Interviewer: How does a small protein grip a site that mixes exposed hydrocarbon, charged side chains and open backbone? The target is the head-tail connector protein from Anaerotignum faecicola, and the binder has 89 residues.

Target: MQKVVILMKLREVSAENLIRFAKIDDADEEPEVIEAIIEAGRKFVLSQTGLELEETDDKPDLAVAMLMVCADMYDNRSYETATGKAPSVNLAAQAIINQYCRNIL

Starting binder: SERAKEEFFDVLRRFRDLVKEMRRKHPGLGKKVEELLKEFQLNFARLLINFFSKADETGEPVVSEEDVRKFIDSASKLFEKFLKEVEKL

Predicted structure:
Amino acid sequence: MQKVVILMKLREVSAENLIRFAKIDDADEEPEVIEAIIEAGRKFVLSQTGLELEETDDKPDLAVAMLMVCADMYDNRSYETATGKAPSVNLAAQAIINQYCRNIL
Amino acid sequence: SERAKEEFFDVLRRFRDLVKEMRRKHPGLGKKVEELLKEFQLNFARLLINFFSKADETGEPVVSEEDVRKFIDSASKLFEKFLKEVEKL
């Protein structure tokens, strides 16, 4: 059985991955924005799941969720998701993240 | 292969586009459209979760070319169903 390249680790999701996924044409003009989005997206997934980064190495669905979150952040980079609007994270990404969430007890 | 990888990401892009278009076209929508959009997103998430559910003997995730084809087919049917349901509104 041949593995398919879409098996990414959360730690491996990069600015290049986001640029290609979201088809960002102007990445070279504001590379710091793209890097900030990547950092924010990874931290968001870790914060939501409560997992340590190492615990995500075998969870490529979280990497895909991170990509979707980052793409949404990029789409809204000039505008806040204002009060009264839906969160920037789509429900599919959230559902994937929720699989791994630990309850507080 | 690169072709299978690109087809997978094209489906993800199509999903995002559909959600964005529905939100843009139907701001302040009725409860029924909100429920359809929620159901659509959760069903797509289930397809993704299932797509990544296999692992090899060492615990490493495994996705075959056949898995990608099945995912694309299932997602296409989901997208078609969603669009038909929206037309009924």
């Amino acid at each position: 059985m041949q593995k398919v390249v879409i098996l990414m680790k959360l730690r491996e999701v990069s600015a290049e991955n986001l640029i290609r996924f979201a088809k960002i044409d102007d990445a070279d003009e504001e590379p710091e924005v793209i890097e900030a989005i990547i950092e924010a997206g990874r931290k968001f997934v870790l914060s939501q799941t409560g997992l340590e980064l190492e615990e995500t190495d075998d969870k490529p669905d979280l990497a895909v969720a991170m990509l979707m979150v980052c793409a949404d952040m990029y789409d809204n980079r000039s505008y806040e998701t204002a009060t009264g609007k839906a969160p920037s994270v789509n429900l599919a990404a959230q559902a994937i993240i929720n699989q791994y969430c630990r309850n507080i007890l | 292969s690169e072709r299978a990888k690109e087809e997978f990401f094209d489906v993800l892009r199509r999903f995002r586009d559909l959600v964005k278009e529905m939100r843009r076209k139907h701001p302040g929508l009725g409860k029924k459209v909100e429920e359809l959009l929620k159901e659509f997103q959760l069903n797509f998430a289930r397809l993704l979760i299932n797509f990544f559910s296999k692992a090899d003997e060492t615990g490493e995730p495994v996705v075959s070319e056949e898995d990608v084809r099945k995912f694309i087919d299932s997602a296409s049917k989901l997208f078609e169903k969603f669009l038909k349901e929206v037309e009924k509104l």

Designer: The binder's first helix lies across target Phe21 and reaches Asp75, its second covers target Leu91 to Gln99, and a short strand pairs with the target's N-terminal strand. Every structure and outcome here is computed, with no assay behind it. Each round alters the reference, meaning the best design so far.

Interviewer: Is the variant with F9Q, F15L and K20E better, worse or the same?

Designer: Far worse, by prediction. In the reference's first helix, Phe9 rests against target Ile6, Phe21 and Leu67, Phe15 touches target Ala92, and Lys20 pairs with target Asp75. The variant has no reliable placement. Lost aromatic packing and an acid facing an acid are both plausible causes.

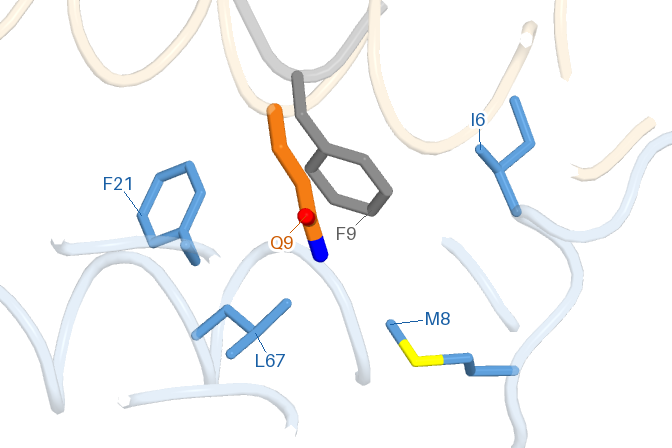
F9Q on the earlier design's pose, old side chain gray and new orange, with target Ile6, Met8, Phe21 and Leu67 in blue. These views use one predicted model apiece and draw its polar contacts as dashes; a bond that most other predictions lack is treated as absent in the text.

Interviewer: Are F15T, Q41H and I49L likely to make the binder stickier?

Designer: No, likely less sticky. Thr15 lets go of target Ala92. On the second helix, His41 still touches target Leu91 but lacks the glutamine's hydrogen bond to its backbone, while Leu49 keeps target Ile96 and Gln99 and adds Ala95. The missing bond may matter, though it isn't isolated.

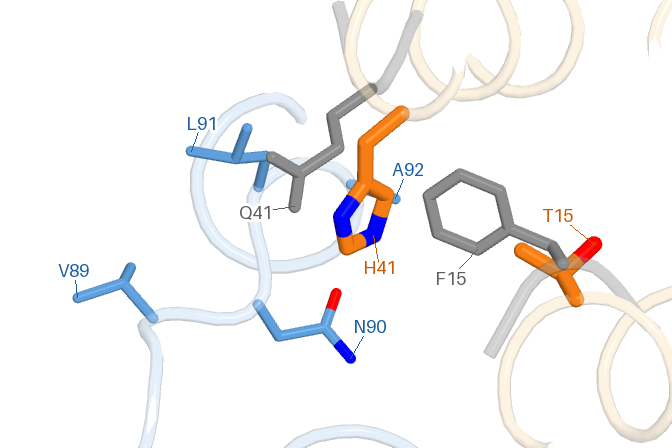
Q41H and F15T beside target Val89, Asn90, Leu91 and Ala92.

Interviewer: Should R13F, F15L and V63M be considered a gain?

Designer: No, a predicted loss. On the first helix, Arg13 hydrogen-bonds to the backbone of target Arg20 and Phe21, whereas phenylalanine offers only packing. Leu15 loses target Ala92, and Met63 gives up the strand's backbone bond to target Val4. The added hydrophobic contact apparently doesn't compensate.

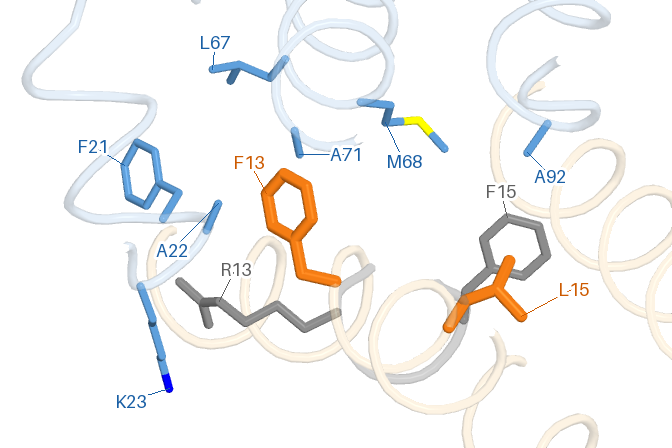
R13F and F15L near target Phe21, Ala22, Leu67, Ala71 and Ala92.

Interviewer: Do F15Q, L42K and V62P represent an improvement?

Designer: No, modelled binding is about level. Leu42 on the second helix and Val62 on the strand only graze the target, and their replacements make no lasting contact. Gln15 loses target Ala92, so that contact seems dispensable, and position 15 alone probably doesn't explain the earlier losses.

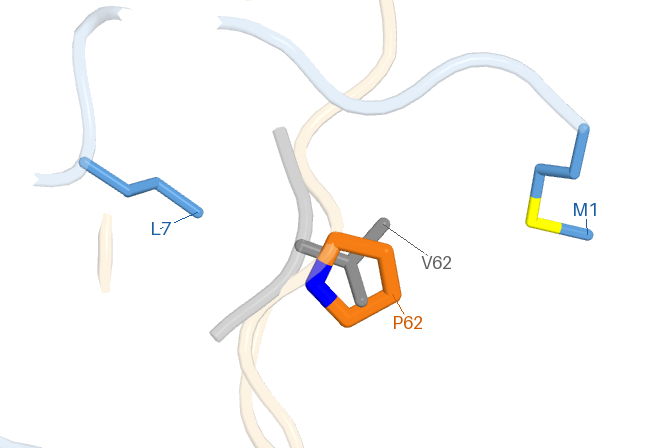
V62P with target Met1 and Leu7.

Interviewer: Would K38Y, A45L and E60T be worth keeping?

Designer: No, predicted binding declines sharply. Tyr38 touches target Leu91 as the lysine does, and Thr60, in a loop, brushes target Asp58. Leu45 extends alanine's contact with target Ala92 to Ala95 and Ile96, but binder Leu48 loses Ile96. I suspect the larger side chain wedges the two helices apart.

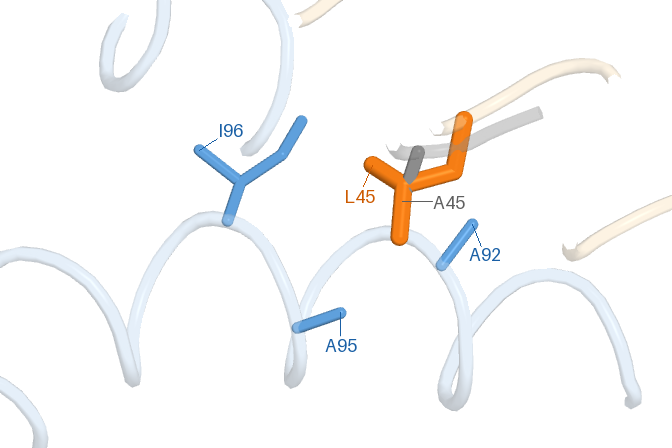
A45L against target Ala92, Ala95 and Ile96.

Interviewer: How do V33L, A45G and E60K compare with the reference?

Designer: Better, in the prediction, so they make the new reference. Positions 33, on the second helix, and 60 have no stable contact before or after. Gly45 only skims target Ala92 and Ala95, while binder Leu42 now settles against target Leu91. Removing a methyl group may let the helices nestle closer, but the three substitutions share the credit.

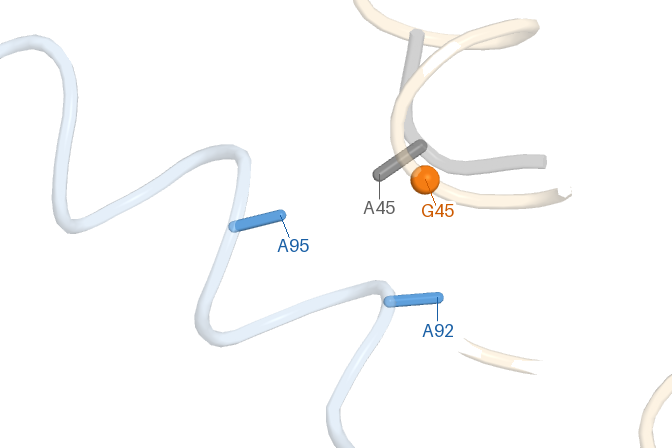
A45G opposite target Ala92 and Ala95.

Interviewer: Are K32R, P61I and S64L likely to make it stickier?

Designer: Yes, likely stickier, and this becomes the reference, carrying all six substitutions. Position 32, on the second helix, stays clear of the target. Pro61, just before the strand, leans on target Asp58 and Pro60; Ile61 instead touches target Lys9 and forms a backbone hydrogen bond with target Leu7. Unlike proline, isoleucine has an amide hydrogen to donate, which could help extend the strand pairing. Leu64 trades the serine's contact with target Met1 for glancing ones nearby.

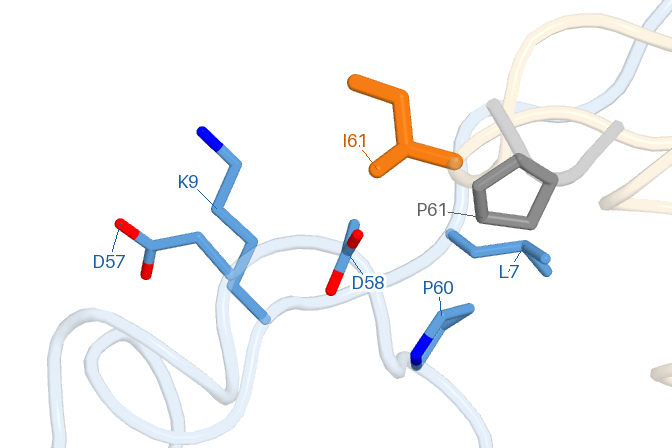
P61I, with the old binder laid onto the new pose, near target Leu7, Lys9, Asp57, Asp58 and Pro60.

Interviewer: Do A4K, R13Q and I49W count as a gain?

Designer: No, a large predicted loss. Lys4, on the first helix, picks up target Val4. Gln13 keeps the backbone bond to target Phe21 but loses the one to Arg20. Trp49 hydrogen-bonds to target Gln99 yet abandons Ala95 and Ile96, suggesting that the big ring fits poorly where isoleucine sits.

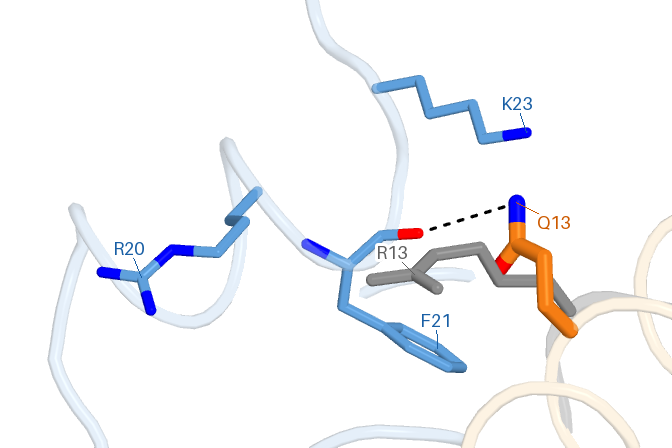
R13Q with target Arg20, Phe21 and Lys23.

Interviewer: Are L12F, R23T and K60E an improvement?

Designer: No, a large computed regression. On the first helix, Phe12 keeps leucine's contact with target Phe21 and adds Val64 and Met68, but binder Phe8 loses target Val64 and Phe9 loses target Leu67, perhaps through crowding. Thr23 drops a faint contact with target Ser88 and Val89. Glu60 leaves target Asp58, which the lysine now touches, possibly because like charges repel.

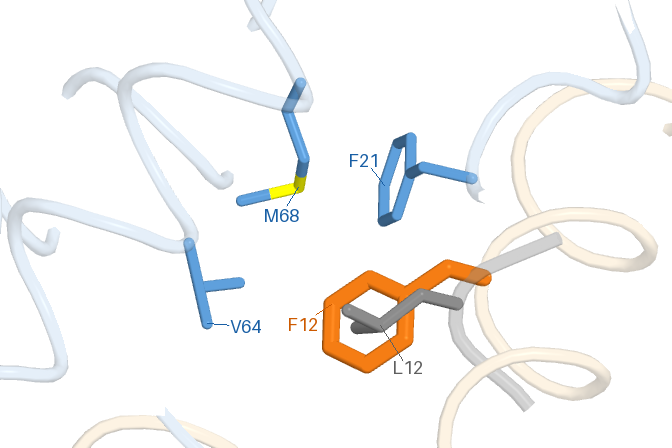
L12F among target Phe21, Val64 and Met68.

Interviewer: Would you keep L12T, L42F and V68Q?

Designer: No, expected binding falls steeply. Thr12 still reaches target Phe21, but brings a hydroxyl to a greasy patch. Phe42 loses target Leu91, and Gln68, on the third helix, loses valine's packing against target Val5. Binder Ile61 also loses its backbone bond. Any of these could contribute.

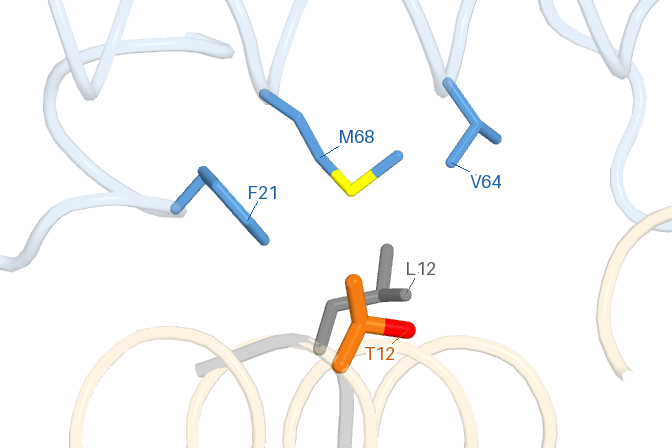
L12T with target Phe21, Val64 and Met68.

Interviewer: Better, worse or the same with E6L, F15Q and F44H?

Designer: Predicted to be worse. Leu6, on the first helix, cannot keep glutamate's salt bridge to target Arg20. His44, on the second, grazes target Ala92 just as phenylalanine does. Since F15Q is tolerated earlier, I suspect the lost charge pair or weaker packing within the binder around position 44.

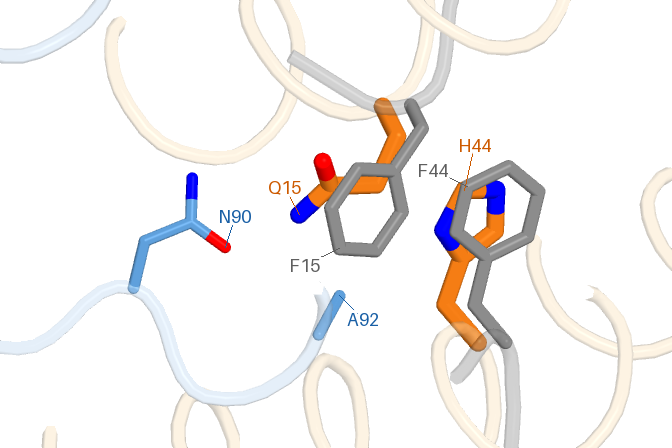
F15Q and F44H near target Asn90 and Ala92.

Interviewer: Do R13I, G30S and V62T make it stickier?

Designer: No, likely unchanged. Ile13 replaces arginine's backbone bonds with packing against target Arg20 and Phe21, while binder Asp10 gains a salt bridge to that Arg20. Loop position 30 stays out of contact, and Thr62 touches target Ile6. So Arg13 appears replaceable, and its hydrogen bonds alone don't explain the earlier losses.

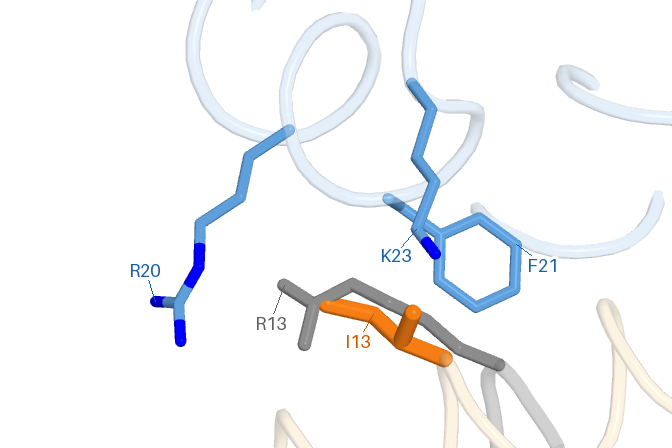
R13I beside target Arg20, Phe21 and Lys23.

Interviewer: Should A4S, K38Y and E66V be considered a gain?

Designer: No, predicted binding is neutral. Ser4 brushes target Val5 as alanine does, position 66 on the third helix touches nothing on the target, and Tyr38 preserves the contact with target Leu91. Tolerance of K38Y here strengthens the suspicion against A45L, its earlier companion.

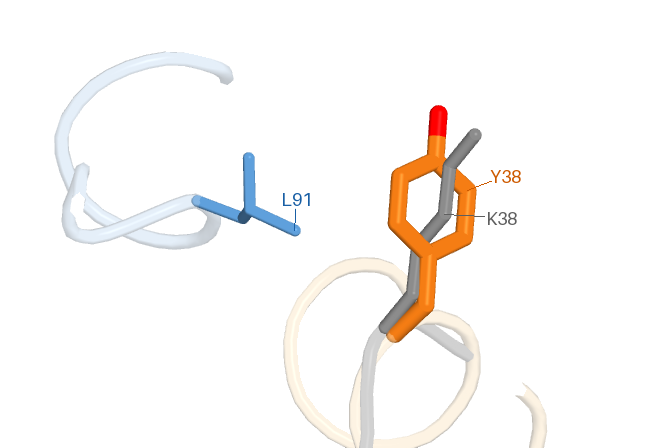
K38Y against target Leu91.

Interviewer: Do Q41H, L42Y and F44L improve matters?

Designer: No, the prediction is a major regression. His41 again lacks the backbone bond to target Leu91, Tyr42 largely loses leucine's hold on that residue, and Leu44 presses on target Ala92. The whole binder shifts, suggesting that this stretch helps set its position.

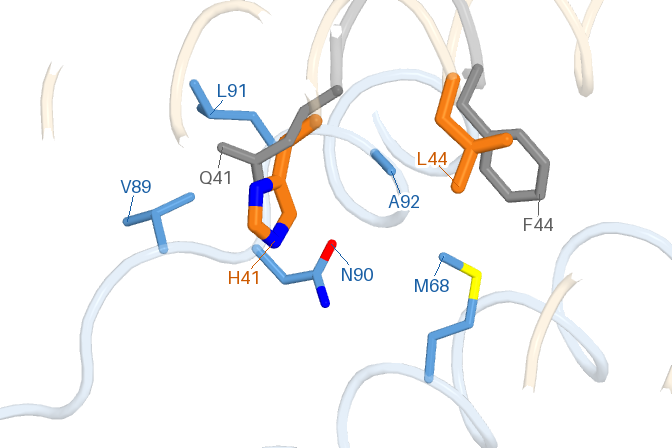
Q41H and F44L with target Met68, Val89, Asn90, Leu91 and Ala92.

Interviewer: Would E6H, F44Y and I49P be worth adopting?

Designer: No, modelled binding drops heavily. His6 loses the salt bridge to target Arg20, and Pro49 loses target Ala95, Ile96 and Gln99. Proline also interrupts a helix's hydrogen bonding, so it may distort this one. Tyr44 gains packing on target Ala92, evidently too little to compensate.

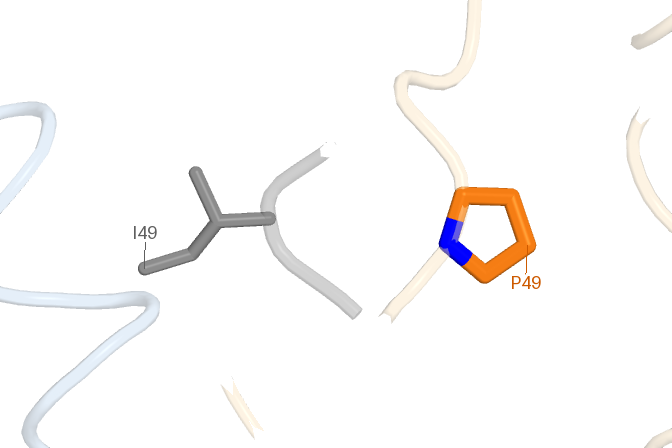
I49P, with the old binder laid onto the new pose and no target residue close enough to draw.

Interviewer: Where do K5P, F51L and V62I stand?

Designer: About the same, as computed. Pro5, near the start of the first helix, keeps lysine's contact with target Val5 but not its bond to the Ile6 backbone. Neither Leu51, on the second helix, nor Ile62 holds the target, and their predecessors contribute little. Binder Ile61 loses its backbone bond too, so that bond alone seems not to be decisive.

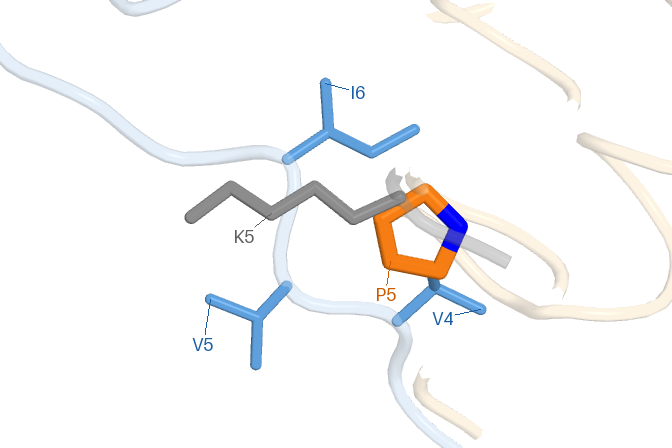
K5P beside target Val4, Val5 and Ile6.

Interviewer: Are L12G, K60F and V68L likely to add stickiness?

Designer: No, likely less sticky. Gly12 has no side chain to cover target Phe21, Phe60 loses target Asp58, and Leu68 moves from target Val5 to Ile6. Backbone bonds from binder Val63 and Glu65 to the target strand also disappear, so both the hydrophobic patch and the strand pairing may suffer.

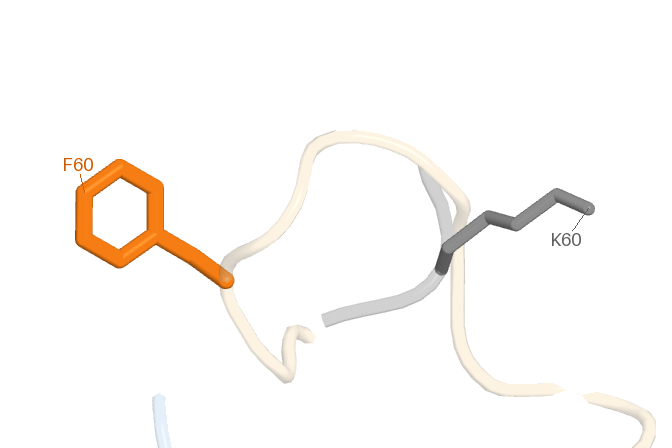
K60F, with the old binder laid onto the new pose and no target residue near enough to show.

Interviewer: Are K5R, F8V and V62I a gain?

Designer: No, they are expected to lose binding. Arg5 touches target Ile6 without lysine's hydrogen bond, and Ile62 meets target Lys3 and Val5. On the first helix, Val8 contacts target Ile6 instead of Val64, where the phenylalanine reaches. Because V62I and another substitution at position 5 are tolerated, the missing ring is my main suspect.

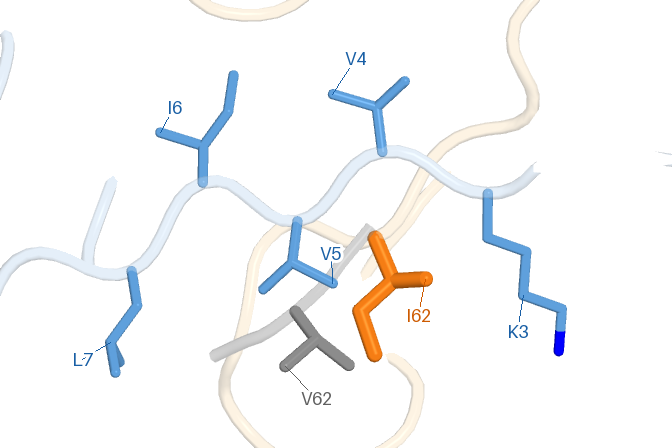
V62I along target Lys3, Val4, Val5, Ile6 and Leu7.

Interviewer: Which design is best overall?

Designer: The one from round seven, with K32R, V33L, A45G, E60K, P61I and S64L. Its predicted binding is far better than the start's, and its modelled interface is confident.

Final binder: SERAKEEFFDVLRRFRDLVKEMRRKHPGLGKRLEELLKEFQLNFGRLLINFFSKADETGKIVVLEEDVRKFIDSASKLFEKFLKEVEKL

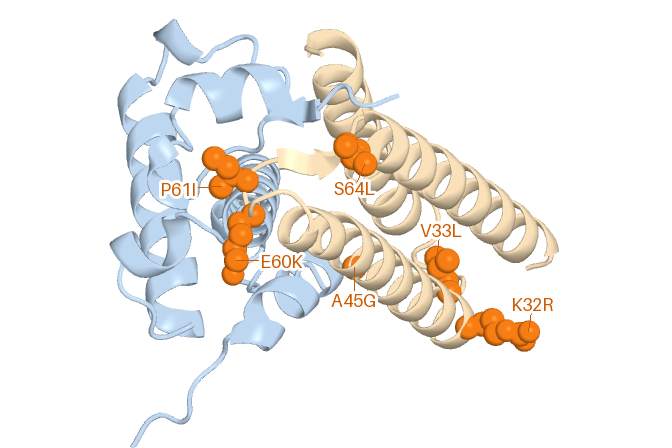
The final complex, target pale blue and binder pale orange, with side chains that differ from the start as orange spheres.

Interviewer: What does this target want from a binder?

Designer: The predictions favor hydrophobic side chains of the right size: binder Phe8, Phe9, Leu12 and Phe52 over target Phe21, Val64 and Leu67, and Ile49 against target Ala95 and Ile96. They favor tiny Gly45 facing the target helix, with Gln41 bonding to the backbone of target Leu91. Binder Ile61, Val63 and Glu65 pair with the target strand, with Val68 packed alongside. Among charges, binder Glu6 meets target Arg20, Arg16 and Lys20 meet target Asp75, and Lys60 lies by target Asp58.

Binder positions 15, 38 and 62 look permissive. Since substitutions come in threes, the warnings are inferences, but the predictions argue against bulk at 45, aromatics at 42, tryptophan or proline at 49, replacing Leu12 or Phe44, and turning the lysines at 20 and 60 into acids.